Researcher: The target is an anti-sigma factor antagonist from Cyanophyceae, and the site mixes greasy side chains with charged ones and exposed backbone. How does a nanobody cover the greasy parts while satisfying the polar groups around them?

The target sequence is: MIKVIELSGILDGTQVDAFHQQIGEALETGASVILVDLEKVTFMDSSGLGALASAHKKVRAAGKRLSFCSIGEQVKILFELTSMDQVFEVFPNREAFDQTVLSGAVS

The starting nanobody is: EVQLVESGGGLVQAGGSLGLSCSASGLTVNTYIMGWYRQAPGKQREFVARIFFDGYTNYADTVKGRFTISRDNAKNTVYLQMNSLKPEDTAVYYCSSHRFFEDTYWGQGTLVTVSS

Co-folded model of the target and the binder:
Amino acid sequence: MIKVIELSGILDGTQVDAFHQQIGEALETGASVILVDLEKVTFMDSSGLGALASAHKKVRAAGKRLSFCSIGEQVKILFELTSMDQVFEVFPNREAFDQTVLSGAVS
Amino acid sequence: EVQLVESGGGLVQAGGSLGLSCSASGLTVNTYIMGWYRQAPGKQREFVARIFFDGYTNYADTVKGRFTISRDNAKNTVYLQMNSLKPEDTAVYYCSSHRFFEDTYWGQGTLVTVSS
């Protein structure tokens, strides 16, 4: 089962608790893959990045798959500067994720 | 240019074992997320196993305990050891590679047939 979590706006400390709750709920409902769609996120600060890193650790500890997609330029630069580009699985867009993970477009 | 070439597929009896290899060129396997997917006739391609930059591995629930992904960085090669094979494991097995913010690259595939 795949759970998609769509975030938007400025990903900062004010969104951390809600995001962690969404991750927890996805794992509790038996999601094997969690996709965090960042298409509508325009800016991310260090608190937002910390929330994603914590989710990565939590989902990995549960033996499940966490992926991200559709990051904007500011987020991409932040990931590269903090070496999260060597930690997170990040697809350029939702279609690239679907083609790799869902295989429904490849019969 | 990136190329992934799978080998080791064949016919094997149920309960048997088979080892697959994926030789990579145009990339270094320890800097990519490397993986194995499979596609049975008339079915969607499904995830089998992957190995991260730091050596962390994931497996599909249907293969846990039976399959092992590994890599040899010196040979630039990724392996899938398949034990306790079942007829439902019959599929074309594809090697994959993925790096940050890139599309996934796929090999041509190698056929594994498990007879009952």

Modeller: That takes a match in both shape and chemistry. All structures and binding effects here are computed estimates, untested by experiment. Residues are numbered sequentially along each chain, without an antibody numbering scheme.

Researcher: How would F100V, in the binder's CDR3, change the interaction?

Modeller: It is predicted to weaken it greatly. Binder Phe100 rests against target Ile71, Lys76, Phe79, Glu80, Asp85 and Val90. Valine is probably too short to span that patch, though the variant has no reliable bound structure to inspect.

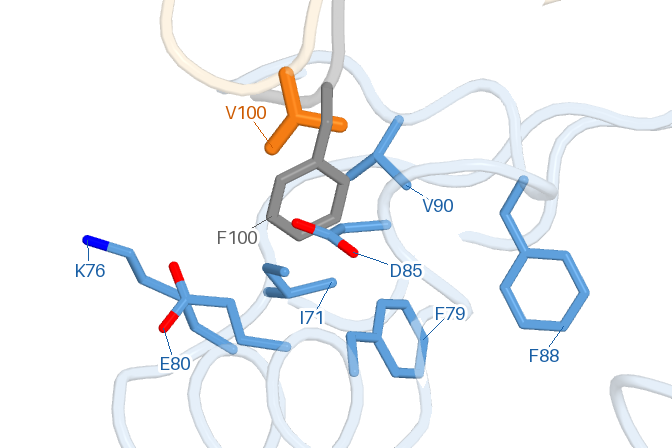
F100V beside target Ile71, Phe79 and Val90, with the old side chain gray, the new one orange and target residues blue. Throughout, dashed lines are the polar contacts of just the one model drawn; the text follows the consensus of the predictions, so the two can differ.

Researcher: Would D103G, also in CDR3, be a gain or a loss?

Modeller: A large predicted loss, with no trustworthy placement on the target. Binder Asp103 only grazes target Pro92 and Ala96, so its contacts explain little. Glycine may make the loop too flexible.

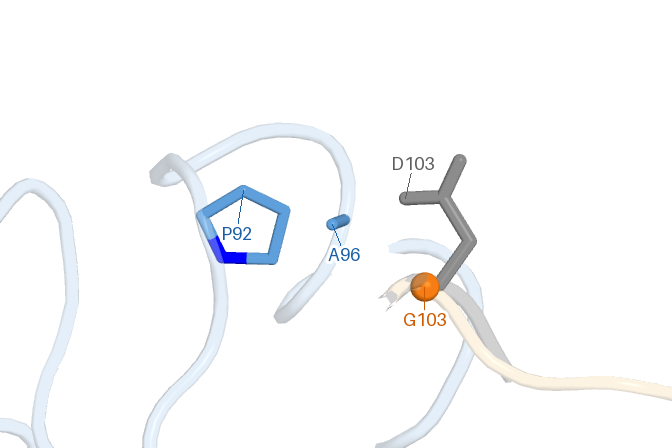
D103G near target Pro92 and Ala96.

Researcher: Does the F100W variant show enhanced affinity over the best design so far?

Modeller: No, predicted affinity is sharply diminished, and the binding mode becomes uncertain. Tryptophan is still aromatic, but its larger ring system may not fit where phenylalanine sits.

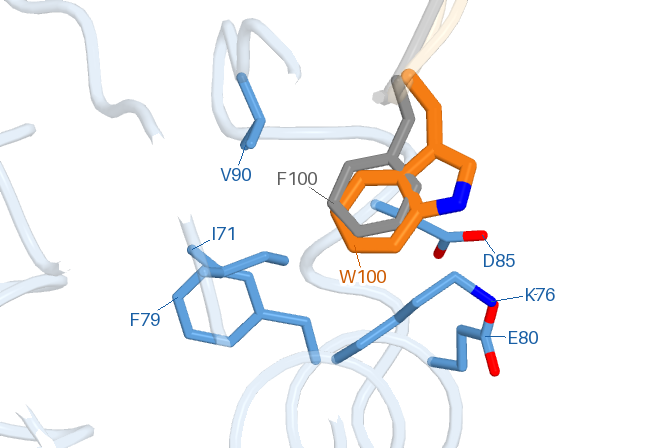
F100W among target Ile71, Lys76, Phe79 and Val90.

Researcher: What does T104G in CDR3 do to affinity?

Modeller: It is expected to reduce it severely, and no convincing complex emerges. Binder Thr104 hydrogen-bonds to target Thr100 and lies against it. Glycine has neither the hydroxyl nor the methyl group, and may also loosen the loop.

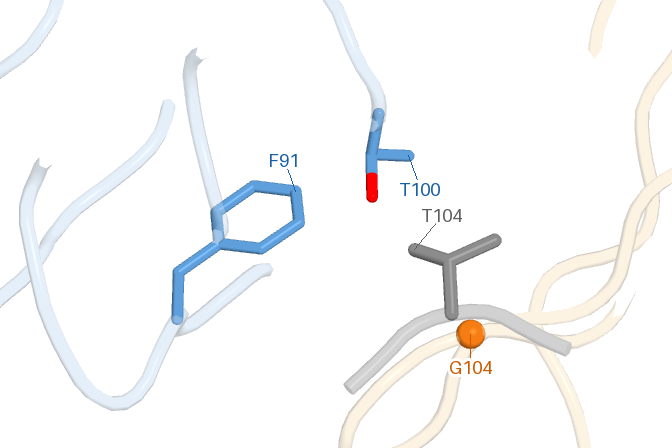
T104G near target Phe91 and Thr100.

Researcher: How would F100Y alter the interaction?

Modeller: It would weaken it drastically in the prediction, leaving the docking unresolved. Tyrosine adds only a hydroxyl, which may lack room or a hydrogen-bond partner in the patch that phenylalanine covers.

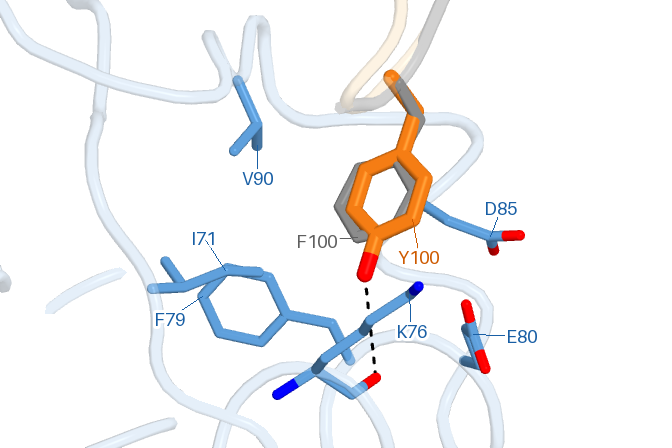
F100Y among target Ile71, Phe79, Glu80 and Asp85.

Researcher: Is F53S, in CDR2, a gain or a loss?

Modeller: A predicted loss. Binder Phe53 leans on target Gln86, which serine hardly reaches, and binder Tyr37 also stops packing against target Thr100. A small polar side chain probably covers too little of the glutamine.

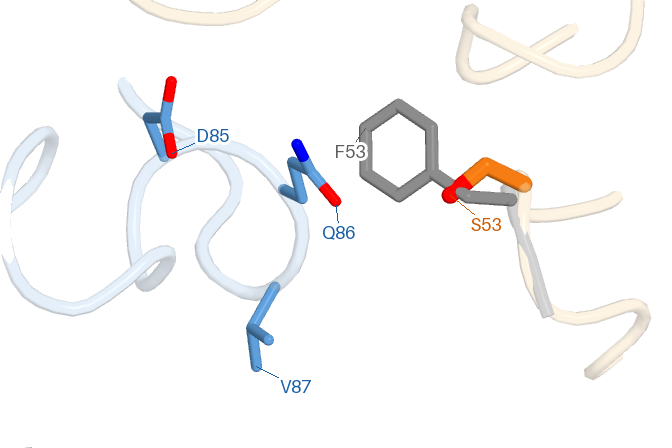
F53S beside target Asp85, Gln86 and Val87.

Researcher: Does Y56D in CDR2 enhance affinity?

Modeller: No, computed affinity falls steeply, and the nanobody cannot be placed with confidence. Binder Tyr56 lies along target Arg60 and hydrogen-bonds to its backbone. Aspartate's charge might seem to suit arginine, but it probably lacks the reach and flat surface for those roles.

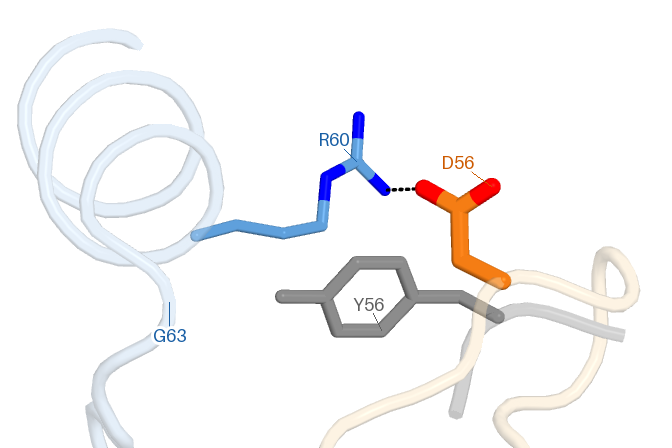
Y56D near target Arg60 and Gly63.

Researcher: What does H98L in CDR3 do to affinity?

Modeller: It reduces predicted affinity a great deal, with no dependable bound arrangement. Binder His98 touches target Val90 and Phe91 and hydrogen-bonds to the Val90 backbone. Leucine's side chain cannot form that bond, so it may leave a polar group buried without a partner.

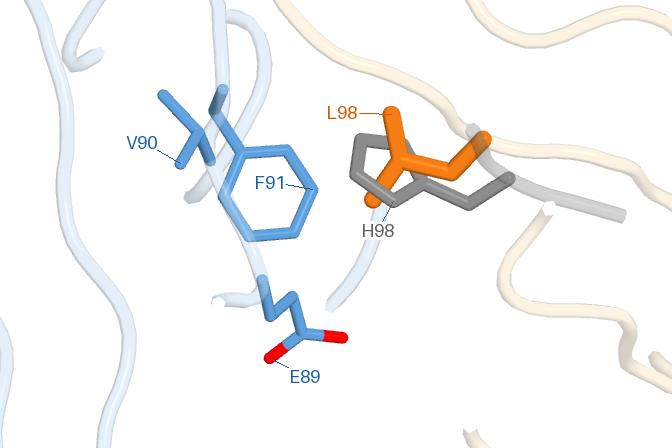
H98L beside target Glu89, Val90 and Phe91.

Researcher: How would F101W, in the same loop, change the interaction?

Modeller: It is expected to weaken it greatly. Like binder Phe101, tryptophan contacts target Ile71, Lys76 and Pro92 and makes a backbone-to-backbone hydrogen bond with Val90. The contacts therefore don't explain the drop, though the extra bulk may strain the fit.

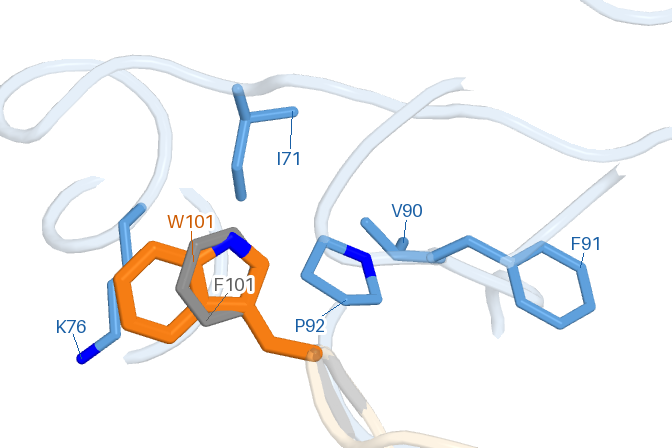
F101W among target Ile71, Lys76, Val90 and Pro92.

Researcher: Would F100Q be a gain or a loss?

Modeller: A heavy predicted loss, with the complex left in doubt. Glutamine replaces the nonpolar ring with a polar amide. Taken with valine, tryptophan and tyrosine, this suggests the patch needs both phenylalanine's shape and its hydrophobicity.

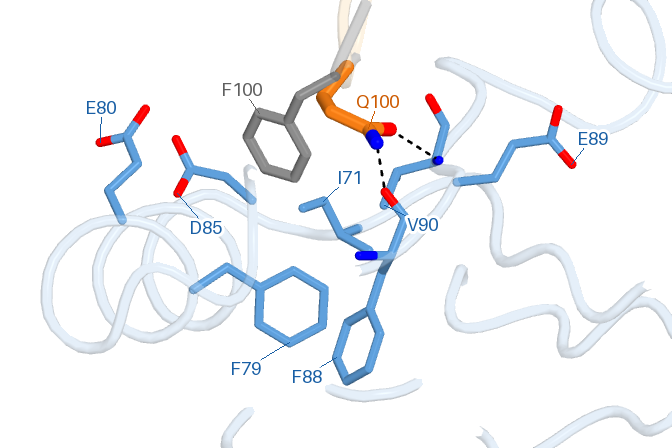
F100Q among target Ile71, Phe79, Asp85 and Val90.

Researcher: Does the F53I variant show enhanced affinity?

Modeller: Yes, predicted affinity is enhanced. Isoleucine packs against target Gln86 as phenylalanine does, so the contacts alone don't account for the gain. Considering serine too, I infer that this position needs nonpolar bulk but no ring. This becomes the best design so far, and F53I is carried forward.

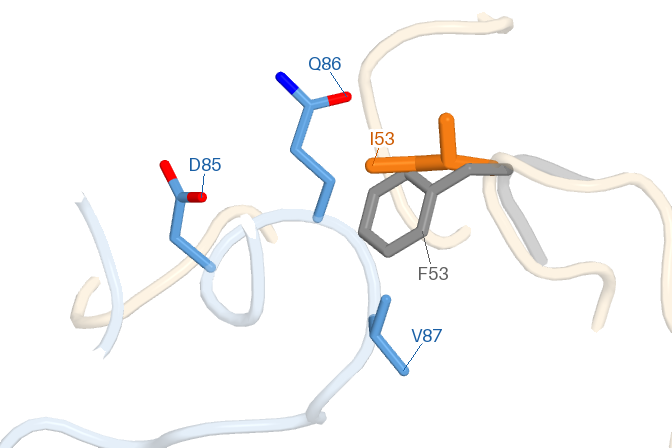
F53I beside target Asp85, Gln86 and Val87.

Researcher: With Ile53 in the binder, what does F101V do to affinity?

Modeller: It reduces it, by the prediction. Valine keeps target Ile71 and the backbone bond to Val90, and now packs against Val90, but loses Lys76 and Pro92. Hydrogen bonds from binder Tyr37 to target Arg65 and from binder Thr104 to target Thr100 also disappear. The shorter side chain may let the nanobody shift.

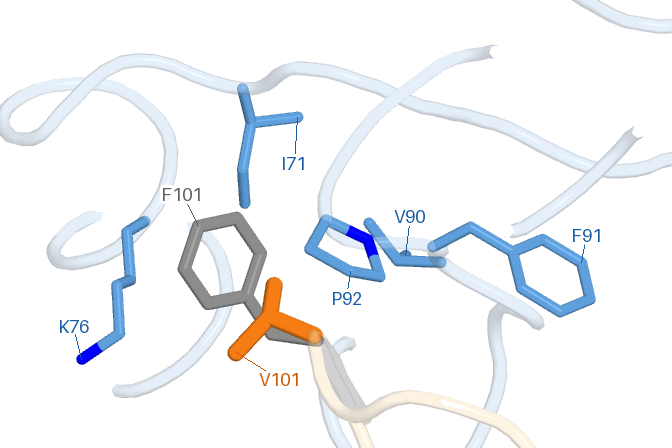
F101V among target Ile71, Lys76, Val90 and Pro92.

Researcher: How would D54E in CDR2 affect the interaction?

Modeller: It is predicted to weaken it severely, and no credible binding mode remains. Binder Asp54 forms a salt bridge with target Arg60. Glutamate keeps the charge, so its extra methylene may misplace the carboxylate or disturb the CDR2 turn.

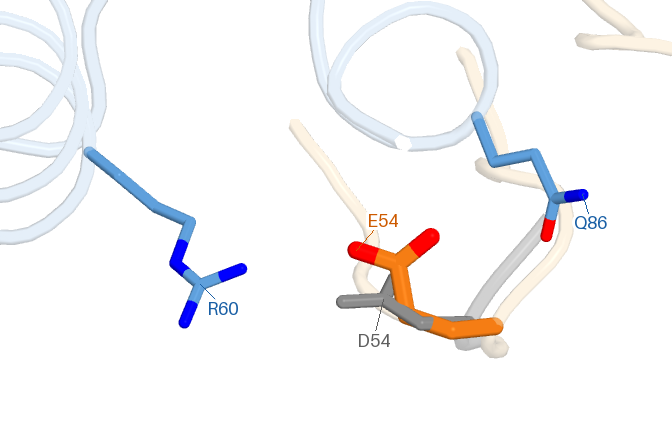
D54E near target Arg60 and Gln86.

Researcher: Is F101G a gain or a loss?

Modeller: A loss, as modelled. The backbone bond to target Val90 survives, but packing against Ile71, Lys76 and Pro92 vanishes with the ring. That bond apparently cannot make up for the missing side chain.

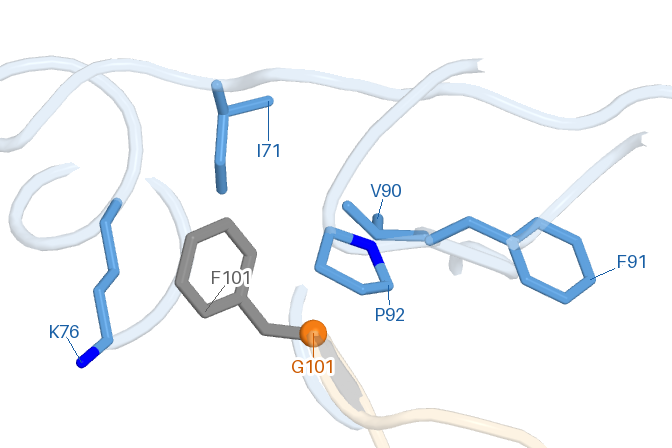
F101G near target Ile71, Lys76, Val90 and Pro92.

Researcher: Does R99L in CDR3 enhance affinity?

Modeller: No, expected affinity is greatly diminished. At this binder position, arginine and leucine both just brush target Val90, so direct contacts offer no explanation. Arginine might support the loop's shape or contribute a useful charge.

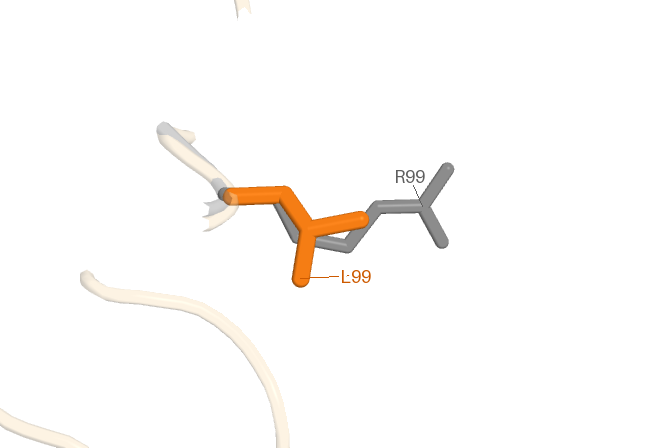
R99L, with no target residue close enough to be drawn.

Researcher: What does F101M do to affinity?

Modeller: It raises predicted affinity. Methionine keeps target Ile71, Pro92 and the backbone bond, giving up Lys76 and adding packing against Val90. Its flexible, nonpolar chain plausibly reaches further than valine or glycine can, without tryptophan's bulk. F101M joins F53I in the best design so far.

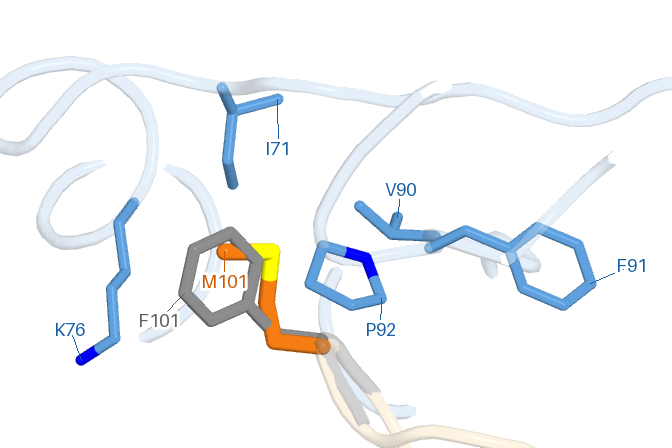
F101M among target Ile71, Lys76, Val90 and Pro92.

Researcher: How would N58S, in CDR2, change the interaction?

Modeller: It is predicted to strengthen it. Binder Asn58 hydrogen-bonds to the backbone of target Gly63, whereas serine makes no lasting contact with the target. The contacts don't explain the gain, but that bond may barely repay the cost of displacing water. N58S is kept.

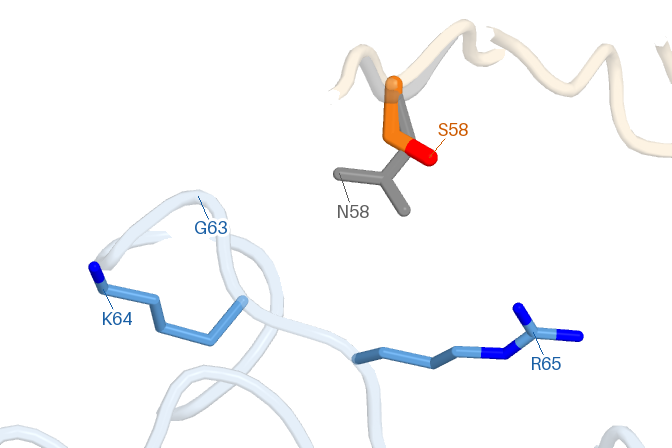
N58S near target Gly63, Lys64 and Arg65.

Researcher: Which design comes out best overall?

Modeller: The one combining F53I, F101M and N58S. It is predicted to bind far better than the starting nanobody, and its interface is modelled with confidence.

Its sequence is: EVQLVESGGGLVQAGGSLGLSCSASGLTVNTYIMGWYRQAPGKQREFVARIFIDGYTSYADTVKGRFTISRDNAKNTVYLQMNSLKPEDTAVYYCSSHRFMEDTYWGQGTLVTVSS

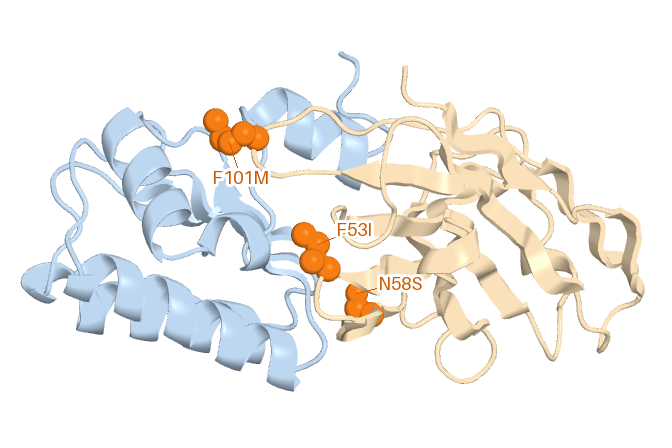
The final complex, with the target pale blue, the binder pale orange and the side chains changed by F53I, N58S and F101M as orange spheres.

Researcher: So what does this target want from a binder?

Modeller: The predictions favor a closely fitted CDR3. Binder position 100 needs phenylalanine against the patch around target Ile71, Phe79 and Val90. Position 101 does best with methionine, long and nonpolar, while its backbone and the His98 side chain hydrogen-bond to the target's Val90 backbone. Binder Thr104 supplies a hydrogen bond to target Thr100.

In CDR2, they favor the short acidic Asp54 and aromatic Tyr56 against target Arg60, nonpolar isoleucine at 53 against target Gln86, and serine over asparagine at 58. Binder Ile33 and Arg50 meet target Glu89, and framework residues Tyr37, Gln44, Arg45 and Trp106 extend the interface, although no variant probes these.

They argue against resizing or adding polarity to binder Phe100, placing tryptophan or very small residues at 101, lengthening Asp54, or stripping the hydrogen-bonding groups from Tyr56, His98 and Thr104. They also favor keeping binder Arg99 and Asp103, which seem to matter despite hardly meeting the target.